The binder covers a surface of the ribonuclease P protein component from Cyanobacteriota that takes in a helix near the N terminus, several neighboring strands and a positively charged loop. Basic side chains are plentiful here, interspersed with glutamines and exposed aromatic rings.

Target sequence: MGLPSRHRLKRRWDFQSVYQQGIRRSSLNLIIRALPRTDNSSDSSIDTKIGISISRKVSKKAVVRNRIKRQIRSAFRDLLPKVSSGWLIVVIVKPSAQECNYEHFLRELEQLFIKAEIIHGH

The starting binder is a nanobody of 123 residues: QVQLVESGGGLAKPGGSLRLSCVATGTISSNNIMGWYRQAPGKDRELVAEIGSLGRTNYADSVKGRFTISRDDAKNAVYLQMSDLKSEDTAVYYCNIEQLTDNRPDPATDQYWGQGTRVTVSS

Co-folded model of the target and the binder:
């Protein structure tokens, strides 16, 4: 039901690299920073990976932040058939996202991925 | 906690130049992005330019070739050199710092904003 581990961004170095060097695209409730992978690790897959960054300024309640993370991961999982391989993506959640549901996140992620050419829309 | 103080705004004629400065004080992560946003009356705040701690820059299309962002890490300062100013550049300009604050797998990003400095471009 959840997002497989091979699609989760876990290493802090990867977060830092995407954060500092990635392209930036913005929507009403989300920002993405995305960086094409260039490493040649023998144990590394070319699977696109997503990490989600939510400040306490979005909500002080961990249950709310965890709900948002689950919804964004679910949206990404459902977009996976369209998503190009070889990307590292950080999704940065804006405070306005407290009011969002799964359908909002699905729509916005798809729009952002098209803008970043992670999904080829045409 | 981070505090940002902007300076350098004012009145300019079309074709003129201004240099905005912003100094950050407080707990500043080495992994940060400093930038300038602007907001014209009746419009949303938009990114003008940003610069990462490794020097990578990103500019809005409307200012490419006219504006240059730079940073001085010793002073925790970010600058925006604005040249060839146009009436469309009239806005309140806000300094921003975005930084990673956690060591967890999904680290938080925090944003801090200055109070803004007004730039008016008119003949």
């Amino acid at each position: 039901m959840g997002l497989p581990s091979r699609h989760r961004l876990k290493r802090r170095w990867d977060f830092q690299s995407v954060y500092q060097q990635g392209i930036r695209r913005s929507s009403l409730n989300l920002i993405i920073r995305a960086l094409p992978r260039t490493d040649n690790s023998s144990d590394s897959s070319i699977d696109t990976k997503i990490g989600i960054s939510i400040s306490r300024k979005v909500s002080k309640k961990a249950v709310v932040r965890n709900r948002i993370k689950r919804q964004i991961r679910s949206a990404f999982r459902d977009l996976l058939p369209k998503v190009s391989s070889g990307w590292l993506i950080v999704v940065i959640v804006k405070p306005s996202a407290q009011e969002c549901n799964y359908e909002h996140f699905l729509r916005e992620l798809e729009q952002l991925f098209i803008k970043a050419e992670i999904i080829h829309g045409h | 906690q981070v505090q940002l103080v902007e300076s350098g705004g004012g009145l300019a004629k079309p074709g003129g130049s201004l240099r905005l400065s912003c100094v950050a004080t407080g707990t500043i992560s080495s992994n940060n992005i400093m930038g300038w946003y602007r907001q014209a009356p009746g419009k949303d705040r938009e990114l003008v330019a940003e610069i990462g701690s490794l020097g990578r820059t990103n500019y809005a299309d409307s200012v490419k070739g006219r504006f240059t962002i730079s940073r001085d890490d010793a002073k925790n300062a970010v600058y925006l050199q604005m040249s060839d100013l146009k009436s469309e550049d009239t806005a309140v300009y806000y300094c921003n710092i975005e930084q990673l604050t956690d060591n967890r797998p999904d680290p938080a990003t925090d944003q801090y904003w200055g109070q803004g400095t007004r730039v008016t471009v008119s003949s």

Residues are numbered sequentially along each chain, without an antibody numbering scheme. All structures and outcomes here are computed, and none has been tested by experiment.

At the outset, the binder's CDR1 and CDR2 loops meet the target helix around Gln16, Tyr19 and Gln20. CDR3 reaches from the target's Arg12 and Phe15 to its strand residue Ser53 and the loop carrying Ser55 and Lys57. Each variant is made from the running best, initially this design, and is compared with it.

The first variant combines E50D in CDR2 with P107K in CDR3, and the predicted effect is strongly negative. In the starting design, binder Glu50 forms a salt bridge with target Arg33, while binder Pro107 rests on target Phe15 and makes a backbone hydrogen bond to target Ser53. Aspartate has a shorter reach than glutamate, and lysine brings a flexible, positive side chain to an already basic surface. Either could be responsible, since the variant has no reliably modelled pose to inspect. Neither is kept.

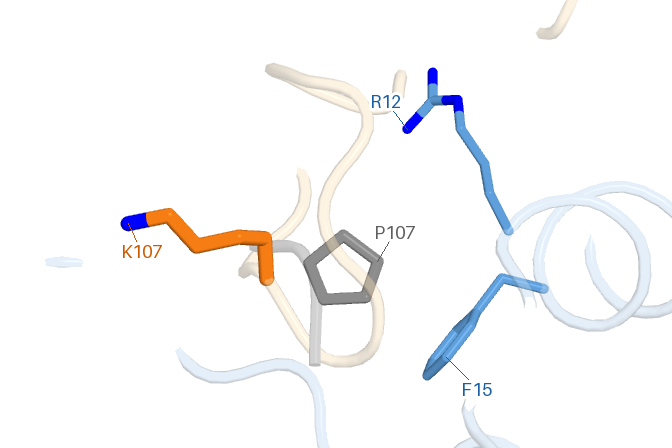
P107K is shown near target Arg12 and Phe15, with the old side chain in gray, the new one in orange and target residues in blue. In every panel, a dashed line is a polar contact in that particular model; a bond that most other predictions lack is treated as absent in the text.

Combining E50D with I33M in CDR1 and D110Y in CDR3 is predicted to be very damaging. Binder Ile33 normally lies against target Tyr19, and binder Asp110 hydrogen-bonds to target Ser55. Methionine is more flexible than isoleucine, and tyrosine replaces a small acid with a bulky neutral ring. The binding geometry is again uncertain, and the variant is dropped. E50D is common to both setbacks, which casts suspicion on it without isolating its effect.

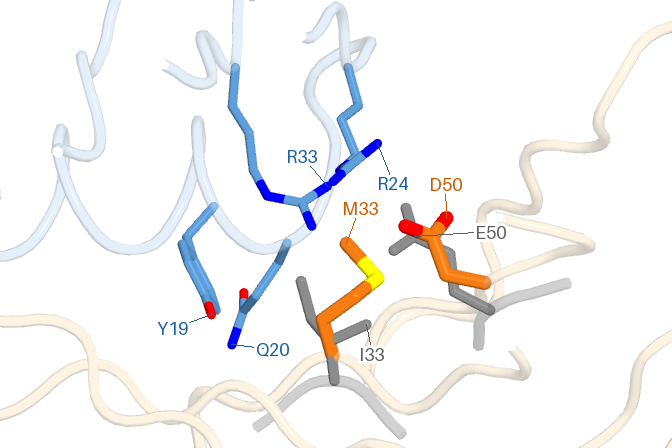
I33M and E50D are shown with target Tyr19, Gln20, Arg24 and Arg33.

For N31I alone, in CDR1, the predicted effect is sharply negative. Binder Asn31 sits against target Gln16 and hydrogen-bonds to Gln20. Isoleucine cannot make that side-chain bond, and its branch next to the backbone may fit poorly in this loop. The cause remains a conjecture because the variant cannot be placed on the target with confidence. Asn31 stays.

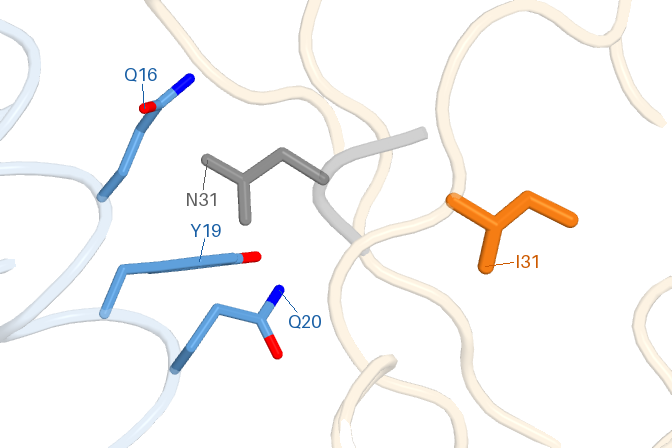
N31I, laid onto the earlier design's pose, is shown with target Gln16, Tyr19 and Gln20.

The set of N58D in CDR2 with N103D and P107Y in CDR3 is predicted to be damaging. Binder Asn58 only grazes target Arg24, whereas binder Asn103 lies against target Arg12 and hydrogen-bonds to it. Acids might seem natural partners for these arginines, but no dependable pose emerges to show such pairing. Tyrosine also removes the backbone constraint of the proline beside target Phe15, a possible cost shared with P107K. The starting design remains the running best.

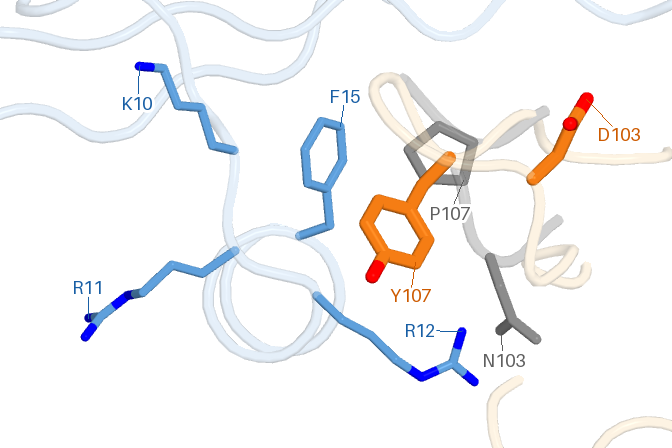
P107Y and N103D are shown with target Lys10, Arg11, Arg12 and Phe15.

Two CDR3 substitutions, L100T and Y112Q, together have a negative predicted effect. Binder Leu100 packs against target Tyr19, and binder Tyr112 lightly brushes target Lys57. Both replacements are smaller and more polar, and threonine plausibly covers the target's ring less well than leucine. The modelled arrangement is too uncertain to confirm this, and the pair is discarded.

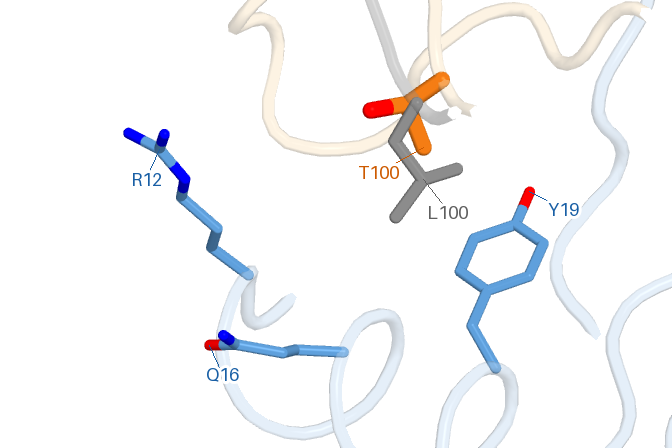
L100T is shown with target Arg12, Gln16 and Tyr19.

The single CDR3 substitution T109V is predicted to be advantageous. Binder Thr109 touches target Tyr19 and hydrogen-bonds to target Ser53 through both its backbone and its side chain. Valine has nearly the same shape, with a methyl in place of the hydroxyl. It keeps the backbone bond and packs against the target's Tyr19, Ser53 and Ile92, which suggests that this site values nonpolar contact above the extra hydrogen bond.

Other contacts shift as well. Binder Asp102 replaces Asn103 as the partner of target Arg12, binder Leu100 reaches target Phe15, and binder Ser53 loses a hydrogen bond to target Gln20. The variant becomes the running best.

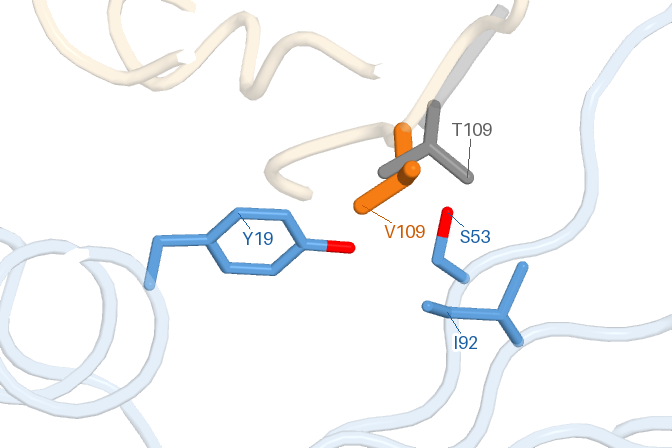
T109V is shown with target Tyr19, Ser53 and Ile92.

With E98M, Q99I and A108E, all in CDR3, the predicted effect is strongly negative. Binder Met98 still packs against target Tyr19 but lacks the glutamate's hydrogen bond to that residue and its salt bridge with target Arg33. Position 99 has no stable contact before or after, and binder Glu108 merely skims target Ser53 and Ile54. The framework residue Tyr37 also loses its hydrogen bond to target Arg24. Although the binder's Asn32 and Ser53 gain bonds to target Gln20, these apparently do not compensate for this combination, which is set aside.

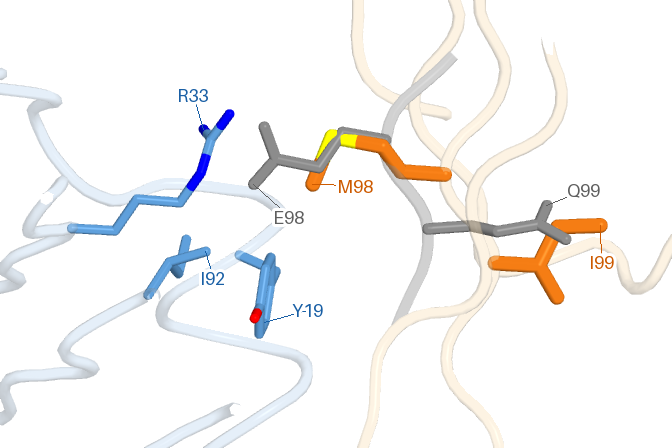
E98M and Q99I are shown with target Tyr19, Arg33 and Ile92.

Pairing N31L in CDR1 with D102W in CDR3 has a positive predicted effect. Binder Leu31 gives up the asparagine's hydrogen bond and lies against both Gln16 and Gln20 of the target. Binder Trp102 gives up a salt bridge with target Arg12 and a hydrogen bond to Gln16, and instead packs against Arg12 and Phe15. A broad indole ring suits both an arginine side chain and another aromatic ring.

Both substitutions are carried forward, though their contributions cannot be separated. Since leucine is accommodated at position 31, the lost hydrogen bond seems insufficient to explain N31I. Side-chain shape or the changed background may account for the difference.

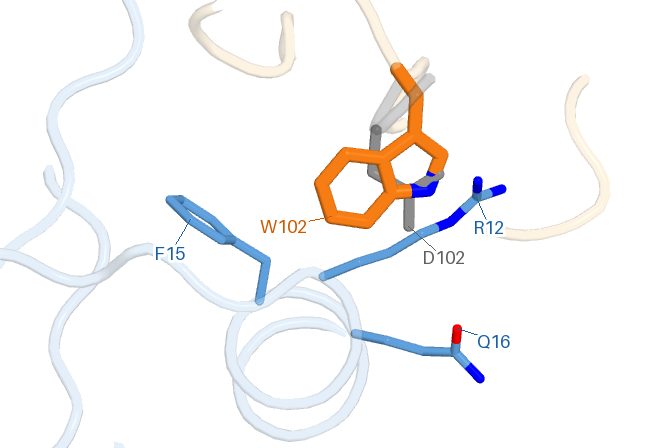
D102W is shown with target Arg12, Phe15 and Gln16.

Introducing G52S in CDR2 along with E98M, N103R and A108E in CDR3 is predicted to be advantageous. Binder Ser52 packs against target Gln20 and hydrogen-bonds to its backbone, where glycine made no lasting contact. Binder Met98 again forfeits the salt bridge with target Arg33, but now touches target Ile92 and makes a backbone hydrogen bond to Tyr19. Binder Glu108 rests on target Ser55 and engages target Arg56 through a salt bridge and a bond to its backbone. Position 103, previously out of contact, brings a potentially repulsive arginine close to that same target arginine.

All four enter the running best. E98M and A108E also appear in the earlier damaging set, so their effect may depend on their companions, or Q99I may have been the liability there.

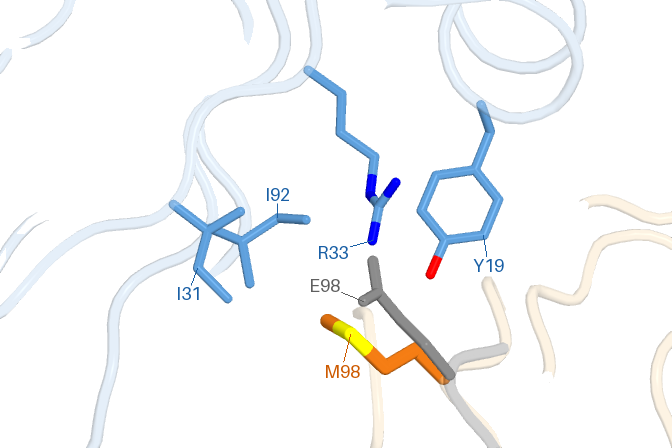
E98M is shown with target Tyr19, Ile31, Arg33 and Ile92.

On its own, N58E in CDR2 is predicted to be tolerated, with no clear gain. The binder exchanges a glancing contact with target Arg24 for a salt bridge with Arg25. An exposed ion pair may do little more than repay the cost of displacing water from its charges. The running best keeps Asn58.

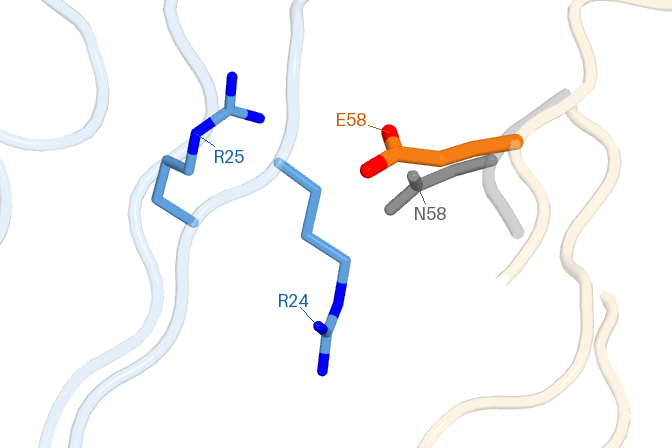
N58E is shown with target Arg24 and Arg25.

The predicted effect of L54A in CDR2 together with R104G in CDR3 is essentially neutral. Binder Leu54 touches target Gln20 and Gln21, while alanine retains only Gln20. Binder Arg104 has no persistent partner, and glycine there makes a backbone hydrogen bond to target Arg12. The small gains and losses may balance, and the pair is not adopted.

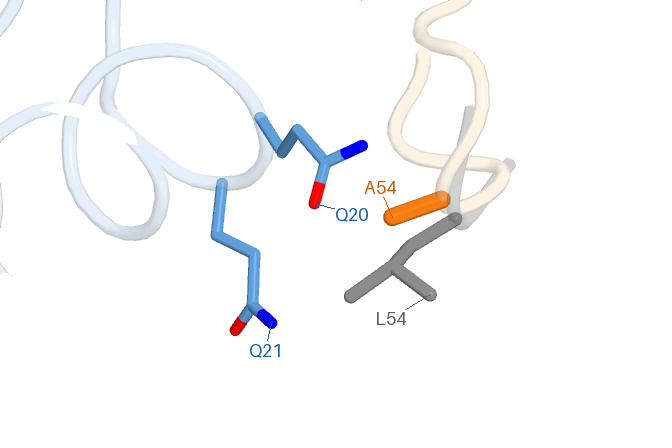
L54A is shown with target Gln20 and Gln21.

A variant carrying S52Y and L54Q in CDR2 and D106A in CDR3 is predicted to be severely damaging. Binder Tyr52 packs against target Tyr19 and Gln20 and hydrogen-bonds to Arg33 and the backbone of Gly22, but loses the serine's bond to the Gln20 backbone. Binder Gln54 touches only target Gln20. Binder Ala106 abandons salt bridges with target Lys69 and Arg73, and the binder also loses its Ser53 bond to Gln20 and its Met98 contact with Ile92. Removal of the acid and crowding by the tyrosine are both plausible causes. The running best is unchanged.

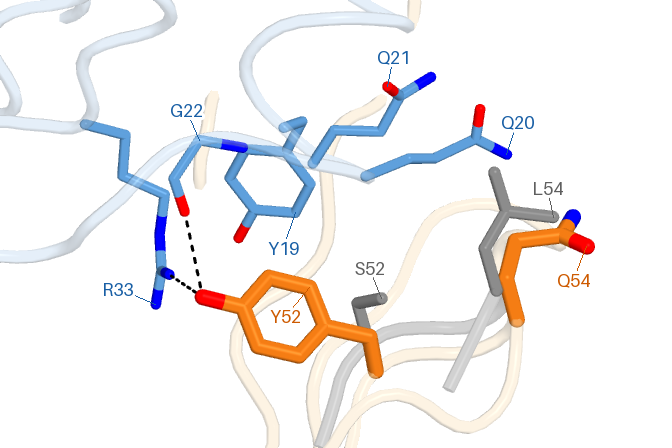
S52Y and L54Q are shown with target Tyr19, Gln20, Gln21, Gly22 and Arg33.

When L54A is joined by P105G and Q111E in CDR3, the predicted effect is positive. Binder Ala54 again keeps only the contact with target Gln20. Position 105 trades a faint contact with target Lys69 for one with Arg12, and binder Glu111 preserves the backbone hydrogen bond to target Lys57. The clearer gains lie elsewhere, as binder Leu100 packs against target Phe15 and Gln16 and binder Trp102 hydrogen-bonds to Gln16. Glycine may let CDR3 settle against the helix, and the added negative charge may suit the basic loop. All three are retained.

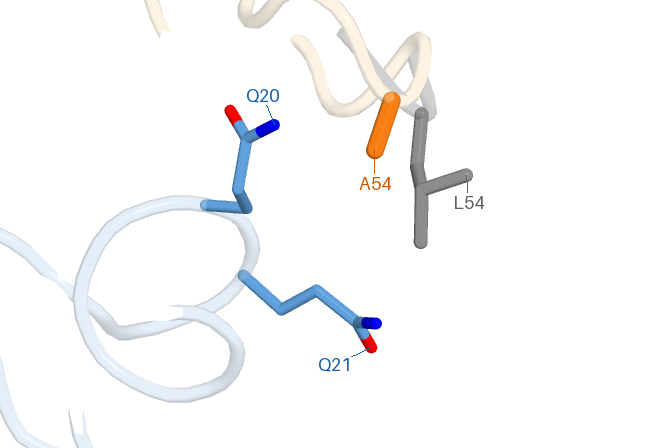
L54A is shown beside target Gln20 and Gln21.

The substitutions I33L, A54S and D110E, one in each CDR, have a large negative predicted effect. Binder Leu33 keeps the contact with target Tyr19 but loses the one with Arg33, and binder Ser54 scarcely reaches target Gln20. Binder Glu110 still lies against target Lys57 but no longer hydrogen-bonds to Ser55. The binder's Ser52 and Arg56 also lose their bonds to the target backbone at Gln20 and Gln21. Chemically conservative changes can thus apparently disturb a fit that depends on side-chain length and branching. None is kept.

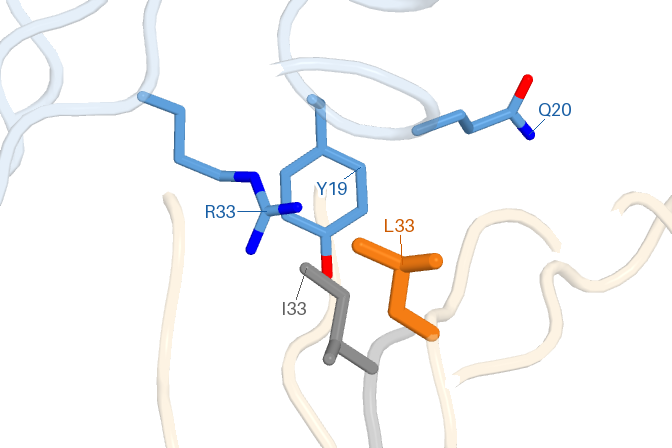
I33L is shown with target Tyr19, Gln20 and Arg33.

Making S53N and N58Y in CDR2 with R103K in CDR3 is predicted to be damaging. Binder Asn53 loses the serine's hydrogen bond to target Gln20, and binder Tyr58 finds no steady partner. Binder Lys103 no longer packs against target Arg56, and binder Arg104 now approaches that residue, so like charges remain close. Binder Trp102 also loses its hold on target Gln16. Weaker contact along the helix is a reasonable explanation, and the variant is not carried forward.

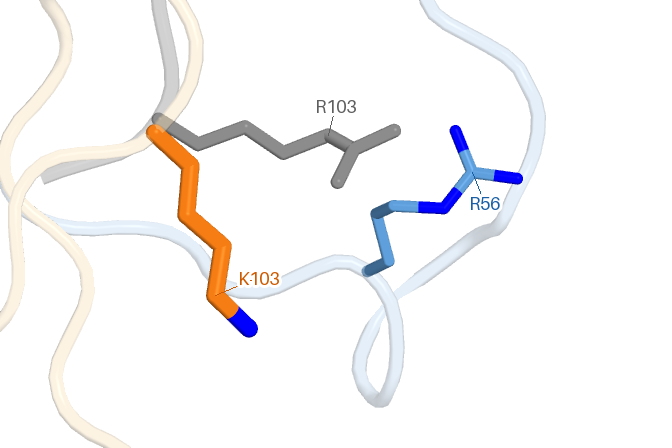
R103K is shown with target Arg56.

The best design overall carries N31L, G52S, L54A, E98M, D102W, N103R, P105G, A108E, T109V and Q111E. Its interface is modelled with confidence and is predicted to be far better than that of the starting design.

Final sequence: QVQLVESGGGLAKPGGSLRLSCVATGTISSLNIMGWYRQAPGKDRELVAEISSAGRTNYADSVKGRFTISRDDAKNAVYLQMSDLKSEDTAVYYCNIMQLTWRRGDPEVDEYWGQGTRVTVSS

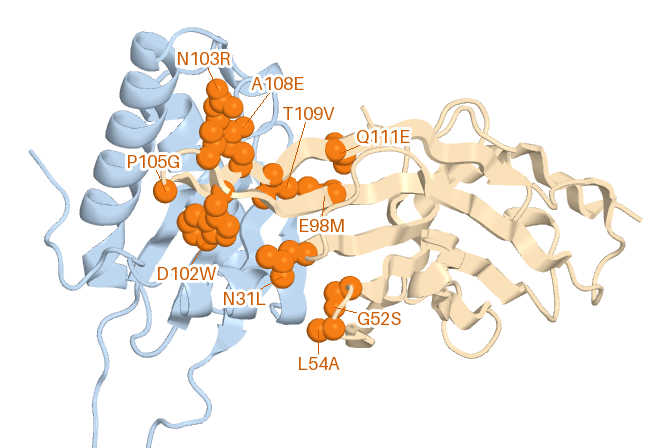
The final complex is shown with the target in pale blue, the binder in pale orange and the side chains that differ from the start as orange spheres.

The predictions favor a binder that covers the target's Phe15, Tyr19 and nearby strand isoleucines with nonpolar side chains, here Ile33, Met98, Leu100, Pro107 and Val109. Valine at 109 has the most direct support, since it is tested alone. Binder Trp102 offers a broad ring to target Arg12, Phe15 and Gln16. Around target Gln20, the favored arrangement is leucine at binder position 31, small hydrogen-bonding serines at 52 and 53, and a residue at 54 that need be no larger than alanine.

The favored designs also keep specific polar pairs: binder Glu50 with target Arg33, binder Tyr37 with target Arg24, and binder Asp110 with target Ser55. Backbone hydrogen bonds from CDR3 hold the target's Ser53 and Lys57. The predictions argue against isoleucine at binder position 31 and, less directly because the changes come in groups, against shortening Glu50, enlarging Ser52 or Ser53, or replacing Ile33, Leu100, Asp106, Pro107 or Asp110. Although the target is basic, an extra salt bridge need not improve predicted binding, and close packing along the helix and adjoining strands appears to be the better guide.